Scientist: The target is an effector-associated domain 2-containing protein from Amycolatopsis, possibly just one domain of it: MDSPFFRLVNALDAVPCIAGQSSRDLVIGQLRPAISGAIRYHAQRRLQVIEILRACLDHQGGVQELLTILAELEGDSLPLRRLVETFCEVLPRMGG

The starting binder is a nanobody, numbered sequentially rather than by an antibody scheme: EVQLVESGGGLVQAGGSLRLSCVASGINLEYLLLAWYRQPPGNERDWVATIVGTNTFYADSVKGRFTVSRDNAKNTLYLQMNSLEPEDTATYYCWDQQGNIWGQGTLVTVSS

In silico complex, binder last:
Amino acid sequence: MDSPFFRLVNALDAVPCIAGQSSRDLVIGQLRPAISGAIRYHAQRRLQVIEILRACLDHQGGVQELLTILAELEGDSLPLRRLVETFCEVLPRMGG
Amino acid sequence: EVQLVESGGGLVQAGGSLRLSCVASGINLEYLLLAWYRQPPGNERDWVATIVGTNTFYADSVKGRFTVSRDNAKNTLYLQMNSLEPEDTATYYCWDQQGNIWGQGTLVTVSS
Repeated sequence: MDSPFFRLVNALDAVPCIAGQSSRDLVIGQLRPAISGAIRYHAQRRLQVIEILRACLDHQGGVQELLTILAELEGDSLPLRRLVETFCEVLPRMGG
Repeated sequence: EVQLVESGGGLVQAGGSLRLSCVASGINLEYLLLAWYRQPPGNERDWVATIVGTNTFYADSVKGRFTVSRDNAKNTLYLQMNSLEPEDTATYYCWDQQGNIWGQGTLVTVSS
């Protein structure tokens, strides 16, 4: 039903530290400036999550940075495991 | 040029162990998102395990039996496979997310 990109959006949106605005802003601030500077602000949560994901996908090492930051903040949580699984399921096919 | 080369596959009896290696060249594996996949004969490639930073994640079918690790000094990703079952028979591949680069694969055959 959902595209690979929107499957990733849904999985990222489910991570607790992404769902809350203040923790989401913390995640954005931990990304390197080239990535964080490319993320435009949106008041609507889903649009902000889309911008985070797009910026991380568009920059070399961005997905790695995002997942590292989320792992540091969330620890070993089910939503984070599902996000990692979703990345690993869809990313090889999106680039290829 | 980035290359990933898997090794360590072979024939092993059920209950046995193997350690797979994935040696990288042309790219530094430190801090990369790296993953192992496997492709059973006649089936699609399935995710097995991922390491990102100091964190590891596993498919349900291998949890408790497989361990992924990285040796940054040797630029090598490992998959330690214990308590192997015939269902683990597959070609195993390592994958680098950043470059979307696959290795050539190493065959693991688990006999009953």

Where does it sit?

Colleague: On a mostly helical surface running from the target's Gln60 to around Pro92, which it meets with its three CDR loops and some framework residues. Every structure and binding effect here is computed, not measured. Each mutant is built on the running best and compared with it.

Scientist: Start with Phe57Leu, in the binder's CDR2. Is it predicted to be beneficial, detrimental or neutral?

Colleague: Detrimental, by a wide margin. Phe57 lies against the target's Leu80, Arg81 and Val84. Leucine keeps the last two but loses Leu80, so a greasy side chain without the ring's reach seems insufficient.

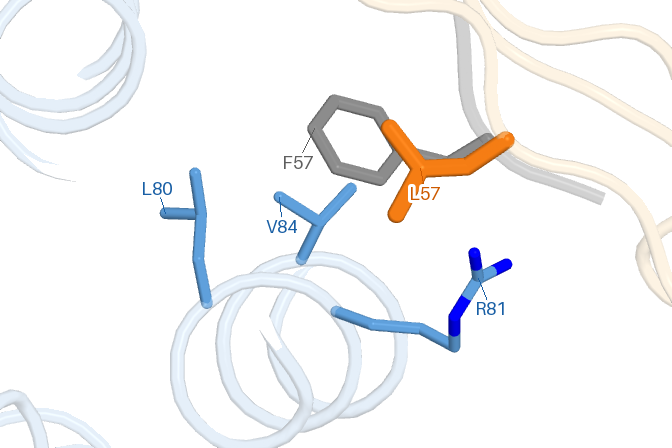
Phe57Leu beside target Leu80, Arg81 and Val84, with the old side chain gray, the new one orange and the target's residues blue. The close-ups each come from a single predicted structure, whose polar contacts are dashed; the text follows the consensus of the predictions, so the two can differ.

Scientist: Is predicted binding lost with Leu33Arg, in CDR1?

Colleague: Yes, it declines sharply. Leu33 only grazes the target's Val63, Gln64 and Leu67. With arginine the model finds no reliable pose, so I can only infer that a long, charged side chain fits poorly by this largely nonpolar patch.

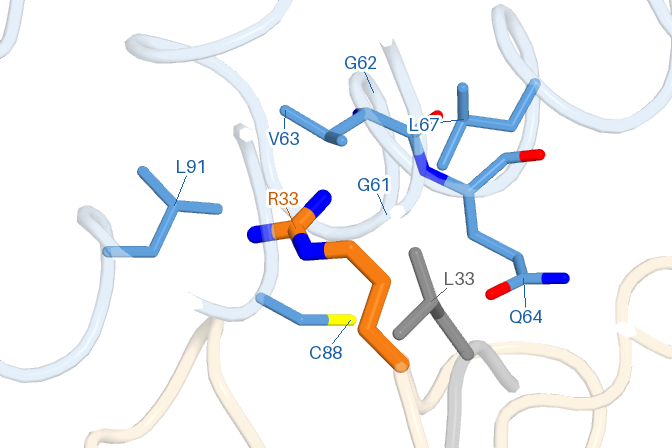
Leu33Arg with nearby target residues, including Val63, Gln64 and Leu67.

Scientist: Does Phe57Ser leave binding intact in the model?

Colleague: No, it impairs it severely. Serine just brushes the target's Arg81 and Val84, and the binder's Asn55 also loses target Ala71. Such a small, polar residue probably leaves the patch uncovered.

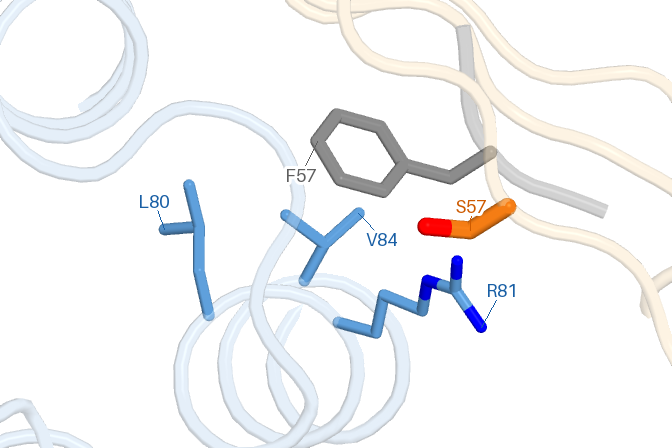
Phe57Ser beside target Leu80, Arg81 and Val84.

Scientist: What's the likely effect of Val52Pro, in CDR2?

Colleague: Likely no real change in binding. Proline rests on the target's Leu67 as valine does, and the backbone of binder Gly53 gains a hydrogen bond to target Thr68. Either compact, nonpolar residue seems to serve. We keep valine.

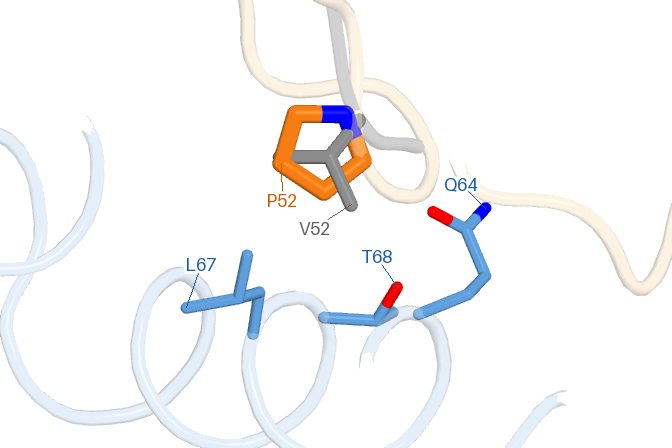
Val52Pro near target Gln64, Leu67 and Thr68.

Scientist: Judge a mutant spanning all three loops, with Tyr31Leu, Leu33Asn, Gly53Val and Gln98Ala. Does predicted binding drop?

Colleague: Yes, it drops. Asn33 gains a hydrogen bond to the backbone of target Gln64, and Val53 settles against target Thr68. But position 31 loses its backbone hydrogen bond to Gln64, and Ala98 gives up glutamine's packing on target Gln60 and its bond to the Gly61 backbone. Binder Asn55 also trades its Ala71 contact for a hydrogen bond to the target's Gly75 backbone. No single substitution can take the blame.

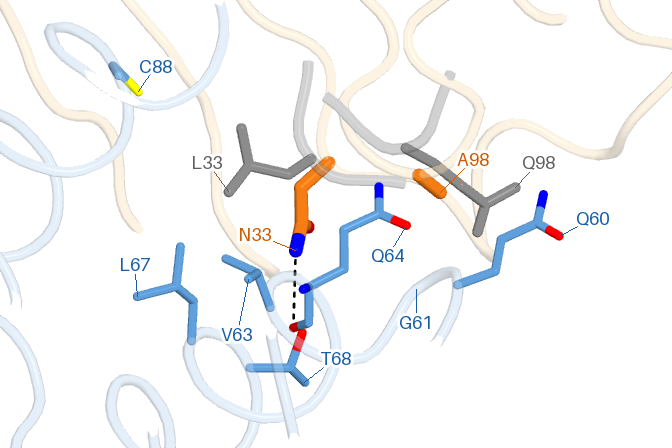
Leu33Asn and Gln98Ala with target residues including Gln60, Gly61 and Gln64.

Scientist: Does Tyr31Leu alone sacrifice binding strength?

Colleague: No, predicted strength is preserved. The backbone hydrogen bond to target Gln64 goes, and leucine only skims Gly61 and Gln64. That bond looks dispensable, and the previous loss probably involves the other substitutions. With no gain, Tyr31 stays.

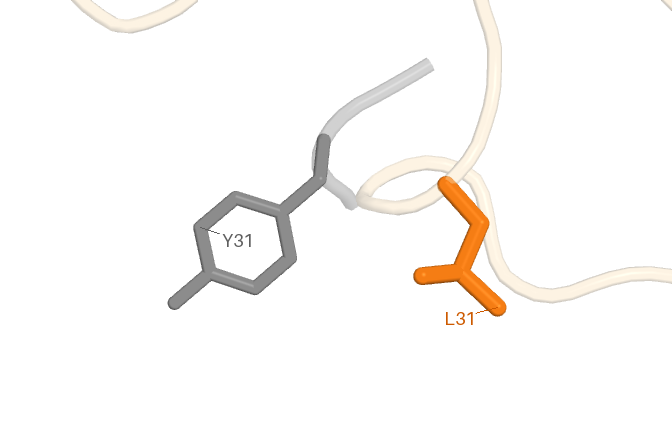
Tyr31Leu, with the old binder laid onto the new pose and no target residue close enough to draw.

Scientist: Choose a label for Ala35Leu, in CDR1: beneficial, detrimental or neutral.

Colleague: Detrimental, by prediction. Alanine hardly reaches the target's Cys88, while leucine presses against it. The binder's Tyr37, Trp47 and Thr50 already surround that cysteine, so the added bulk may crowd them.

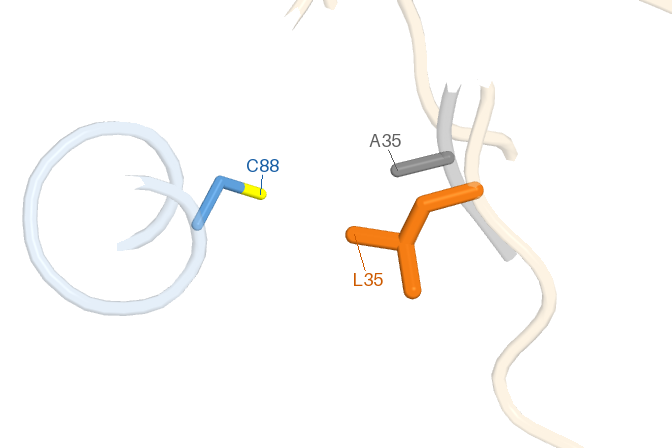
Ala35Leu beside target Cys88.

Scientist: Is binding lost with Leu32Arg, also in CDR1?

Colleague: No, a gain is predicted, and this becomes the running best. Both side chains make only glancing contact with the target's Gln64, so the contacts don't explain it. Arginine may suit a partly exposed spot, or favor the target electrostatically, but that is conjecture.

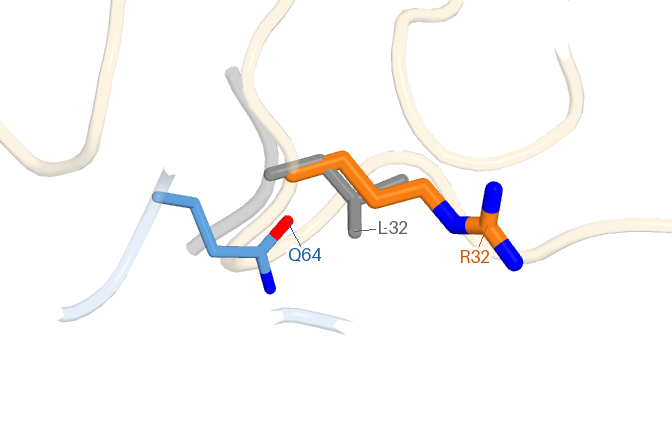
Leu32Arg beside target Gln64.

Scientist: With Arg32 carried forward, do Leu29Ile, Gly53Asn, Asn55Tyr and Gln98Leu together leave binding intact?

Colleague: Yes, and they are predicted to improve it, so all four enter the running best. Asn53 rests on the target's Thr68, where glycine has no steady contact. Tyr55 keeps target Ala71 and extends to Glu72. Leu98 lies against target Gln60 as glutamine does, and position 29 makes no lasting contact either way. Broader coverage of the helix by CDR2 is a plausible reason, though the credit belongs to the set.

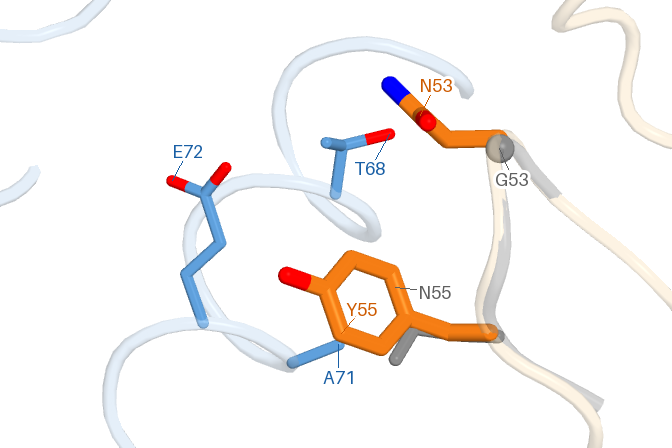
Asn55Tyr and Gly53Asn beside target Thr68, Ala71 and Glu72.

Scientist: What's the likely effect of Thr50Ile, in CDR2?

Colleague: Likely a large loss in binding. Threonine touches both Val84 and Cys88 on the target, and isoleucine keeps only Cys88. New contacts appear elsewhere, but the binder's Asp60 also comes near the target's Glu85, pairing negative charges. The larger side chain may nudge the interface out of its fit.

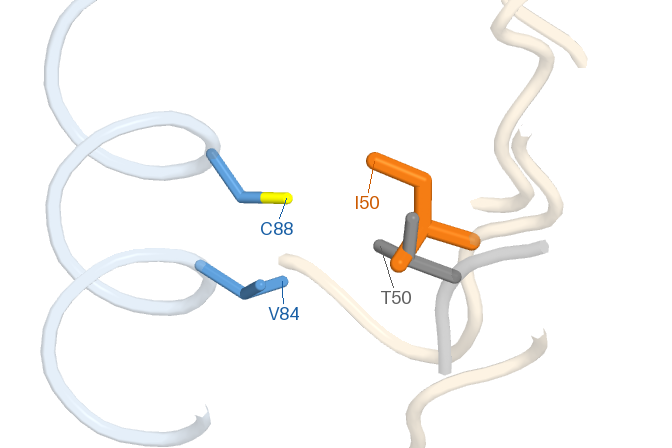
Thr50Ile beside target Val84 and Cys88.

Scientist: Judge the Leu33Thr mutant. Does binding to the target drop?

Colleague: Yes, it drops in the prediction, even though threonine hydrogen-bonds to target Gln64 through both its own backbone and its side chain. Binder Val52 also shifts from Gln64 to Leu67. Every polar or charged replacement at 33 so far appears in a poorer mutant, suggesting that leucine supplies a nonpolar fit, or supports the loop, in a way hydrogen bonds can't replace.

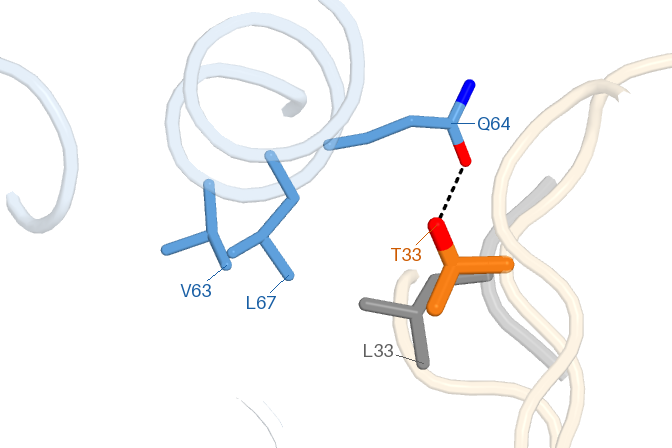
Leu33Thr near target Val63, Gln64 and Leu67.

Scientist: Does combining Thr50Pro and Tyr58Arg in CDR2 with Gln97Glu and Leu98Ile in CDR3 sacrifice binding strength?

Colleague: Yes, predicted strength falls. Pro50 retains the target's Val84 and Cys88, and position 58 has no steady contact before or after. Glu97 adds target Val63 to Leu91, and Ile98 adds Gly61 to Gln60. Binder Tyr31 loses its bond to Gln64, but that looks dispensable from Tyr31Leu. The contacts offer no clear explanation. Proline might strain the strand, though nothing isolates it.

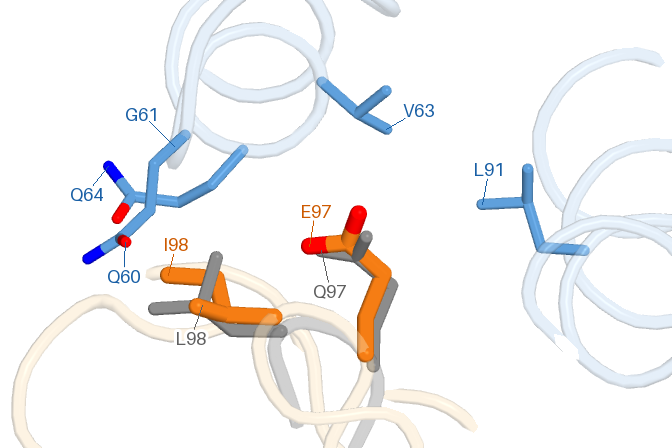
Gln97Glu and Leu98Ile with target residues including Gln60, Gly61, Val63 and Leu91.

Scientist: Which label fits Arg32Asn: beneficial, detrimental or neutral?

Colleague: Detrimental, as modelled. Asn32 gains a backbone hydrogen bond to target Gln64, and binder Val52 picks up target Leu67 and Thr68, so again the contacts don't account for it. Arginine outperforms both leucine and asparagine, which suggests that its charge or length matters more than polarity alone.

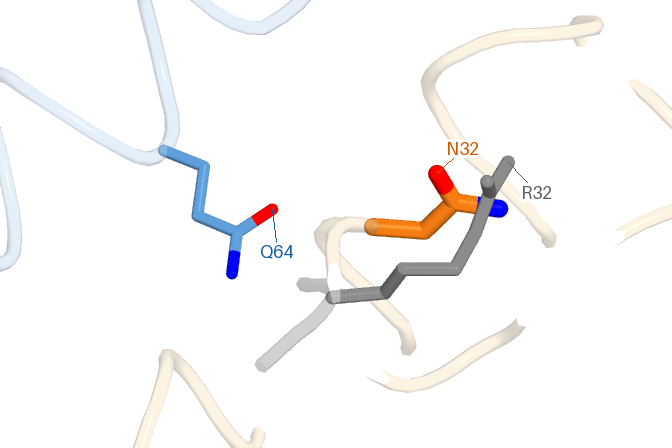
Arg32Asn beside target Gln64.

Scientist: Is predicted binding lost with Phe57His?

Colleague: Yes, it declines, plainly rather than drastically. Histidine keeps the target's Leu80 and Val84 but loses Arg81, while binder Trp47 gains Val84. A flat ring seems to do part of the job, but this smaller, more polar one doesn't span the patch as phenylalanine does.

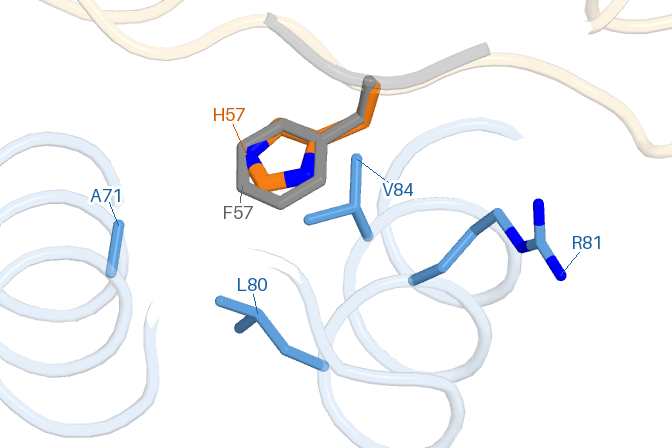
Phe57His near target Ala71, Leu80, Arg81 and Val84.

Scientist: Does a mutant with Arg32Tyr, Phe57Leu, Tyr58Ile and, in CDR3, Asn100Gln leave binding intact?

Colleague: No, computed binding is badly impaired. Tyr32 reaches the target's Gln60 and Gly61, the Ile58 backbone hydrogen-bonds to target Arg81, and Gln100 bonds to the backbone of target Gly96. However, Leu57 again misses Leu80, and binder Thr50 loses Val84. Phe57Leu is the leading suspect, given its result alone, though giving up Arg32 may contribute.

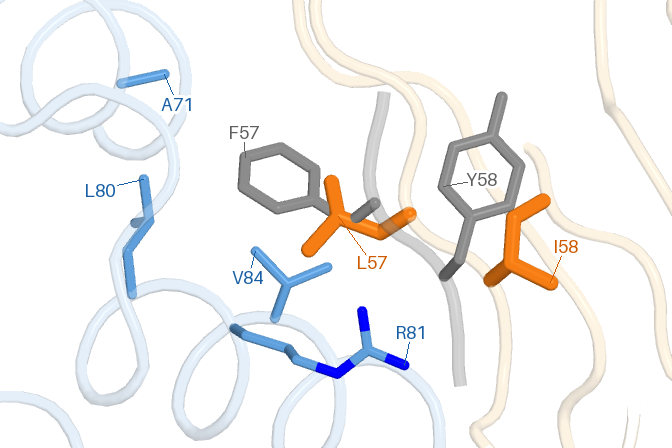
Phe57Leu and Tyr58Ile near target Ala71, Leu80, Arg81 and Val84.

Scientist: What's the likely effect of Asn53Asp, in CDR2?

Colleague: Likely no real change in binding. Aspartate has nearly the same shape and rests on target Thr68 just as asparagine does, so the charge appears tolerated. The running best keeps Asn53.

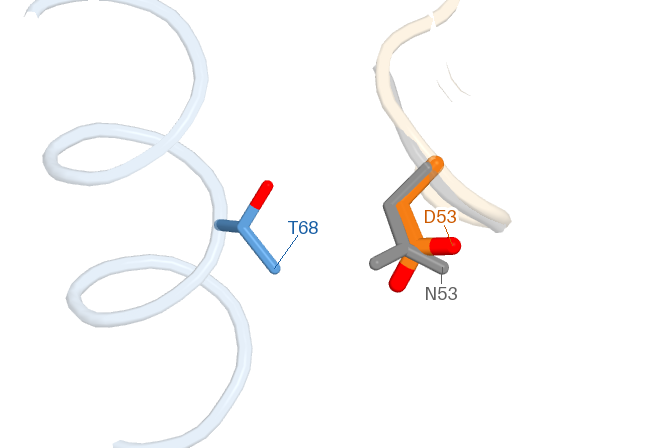
Asn53Asp beside target Thr68.

Scientist: Judge Tyr31Asn, Asn53Gly, Gln97Glu and Leu98Gln together. Does predicted binding drop?

Colleague: No, it holds steady, and the running best stands. Asn31, Glu97 and Gln98 keep their respective contacts with target Gln64, Leu91 and Gln60. Gly53 loses Thr68, while the binder's Glu44 gains a salt bridge with target Arg93. Positions 53 and 98 are back to their starting residues without net cost, which hints that Tyr55 matters more in the earlier gain, although compensation is possible.

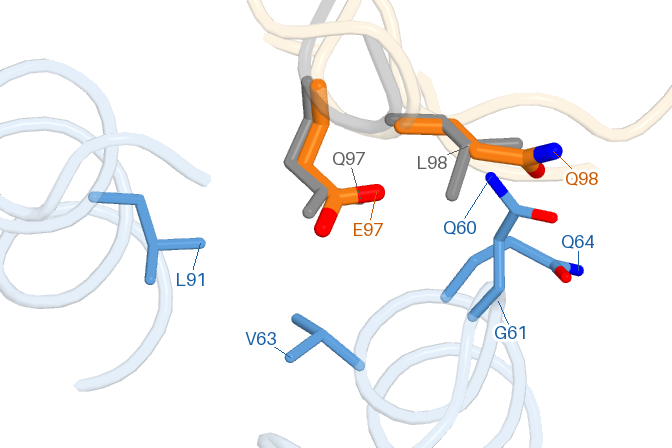
Gln97Glu and Leu98Gln with target residues including Gln60 and Leu91.

Scientist: Does Tyr55Pro, in CDR2, sacrifice binding strength?

Colleague: Yes, a great deal of predicted strength. Proline keeps the target's Ala71 but loses Glu72, and binder Asn53 comes off Thr68. The lost reach probably matters, though proline could also distort the loop.

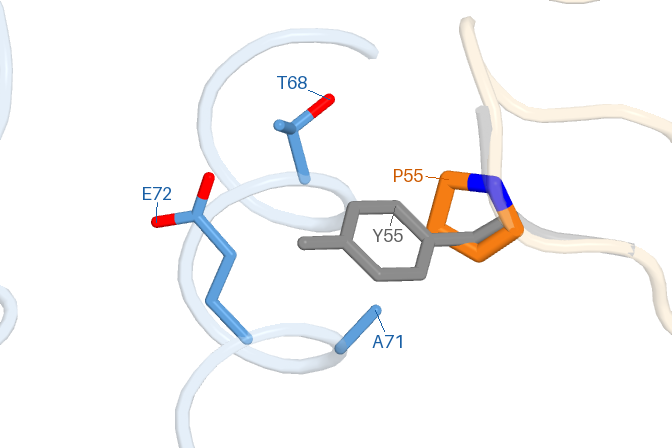
Tyr55Pro near target Thr68, Ala71 and Glu72.

Scientist: Choose a label for Trp95Phe, in CDR3: beneficial, detrimental or neutral.

Colleague: Strongly detrimental, by prediction. Tryptophan spans the target's Leu91 and Pro92, whereas phenylalanine holds only Pro92. Farther away, binder Tyr55 loses Glu72 and Asn53 trades Thr68 for a hydrogen bond to Glu72. The double ring seems to help seat the whole nanobody.

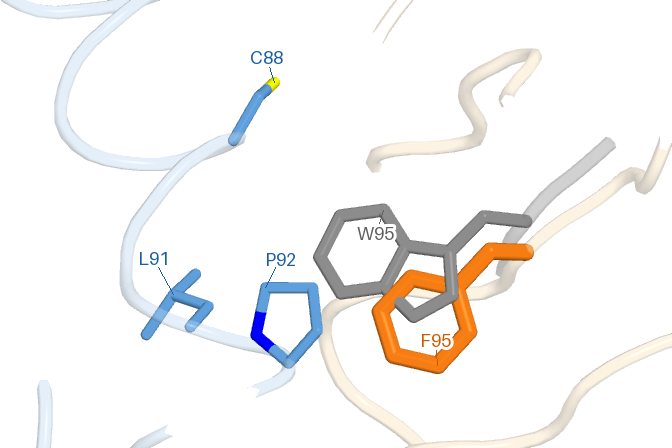
Trp95Phe near target Cys88, Leu91 and Pro92.

Scientist: So which design is best overall?

Colleague: The one carrying Leu29Ile, Leu32Arg, Gly53Asn, Asn55Tyr and Gln98Leu. It has a confidently modelled interface and is predicted to bind far better than the start: EVQLVESGGGLVQAGGSLRLSCVASGINIEYRLLAWYRQPPGNERDWVATIVNTYTFYADSVKGRFTVSRDNAKNTLYLQMNSLEPEDTATYYCWDQLGNIWGQGTLVTVSS

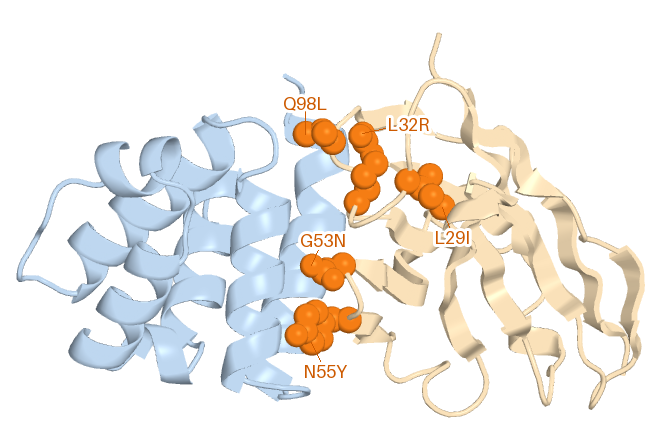
The whole final complex, with the target pale blue, the binder pale orange and the side chains that differ from the start as orange spheres.

Scientist: What does this target want from a binder?

Colleague: The predictions favor aromatic side chains broad enough to span neighboring helix residues: Phe57 across the target's Leu80, Arg81 and Val84, Trp95 across Leu91 and Pro92, and probably Tyr55 over Ala71 and Glu72. The binder's Tyr37, Trp47 and Trp102 also line the interface, though no mutant tests them.

Near target Cys88, they favor keeping the binder's Ala35 and Thr50 small. They also prefer leucine at 33 and arginine at 32, although neither shows much direct contact. Binder positions 31, 52, 53, 97 and 98 appear more forgiving, with 97 and 98 varied only in combinations.

The changes they disfavor are shrinking those aromatics, adding bulk around Cys88, and putting polar or charged residues at 33. An extra hydrogen bond to target Gln64 is no reason by itself to expect tighter binding.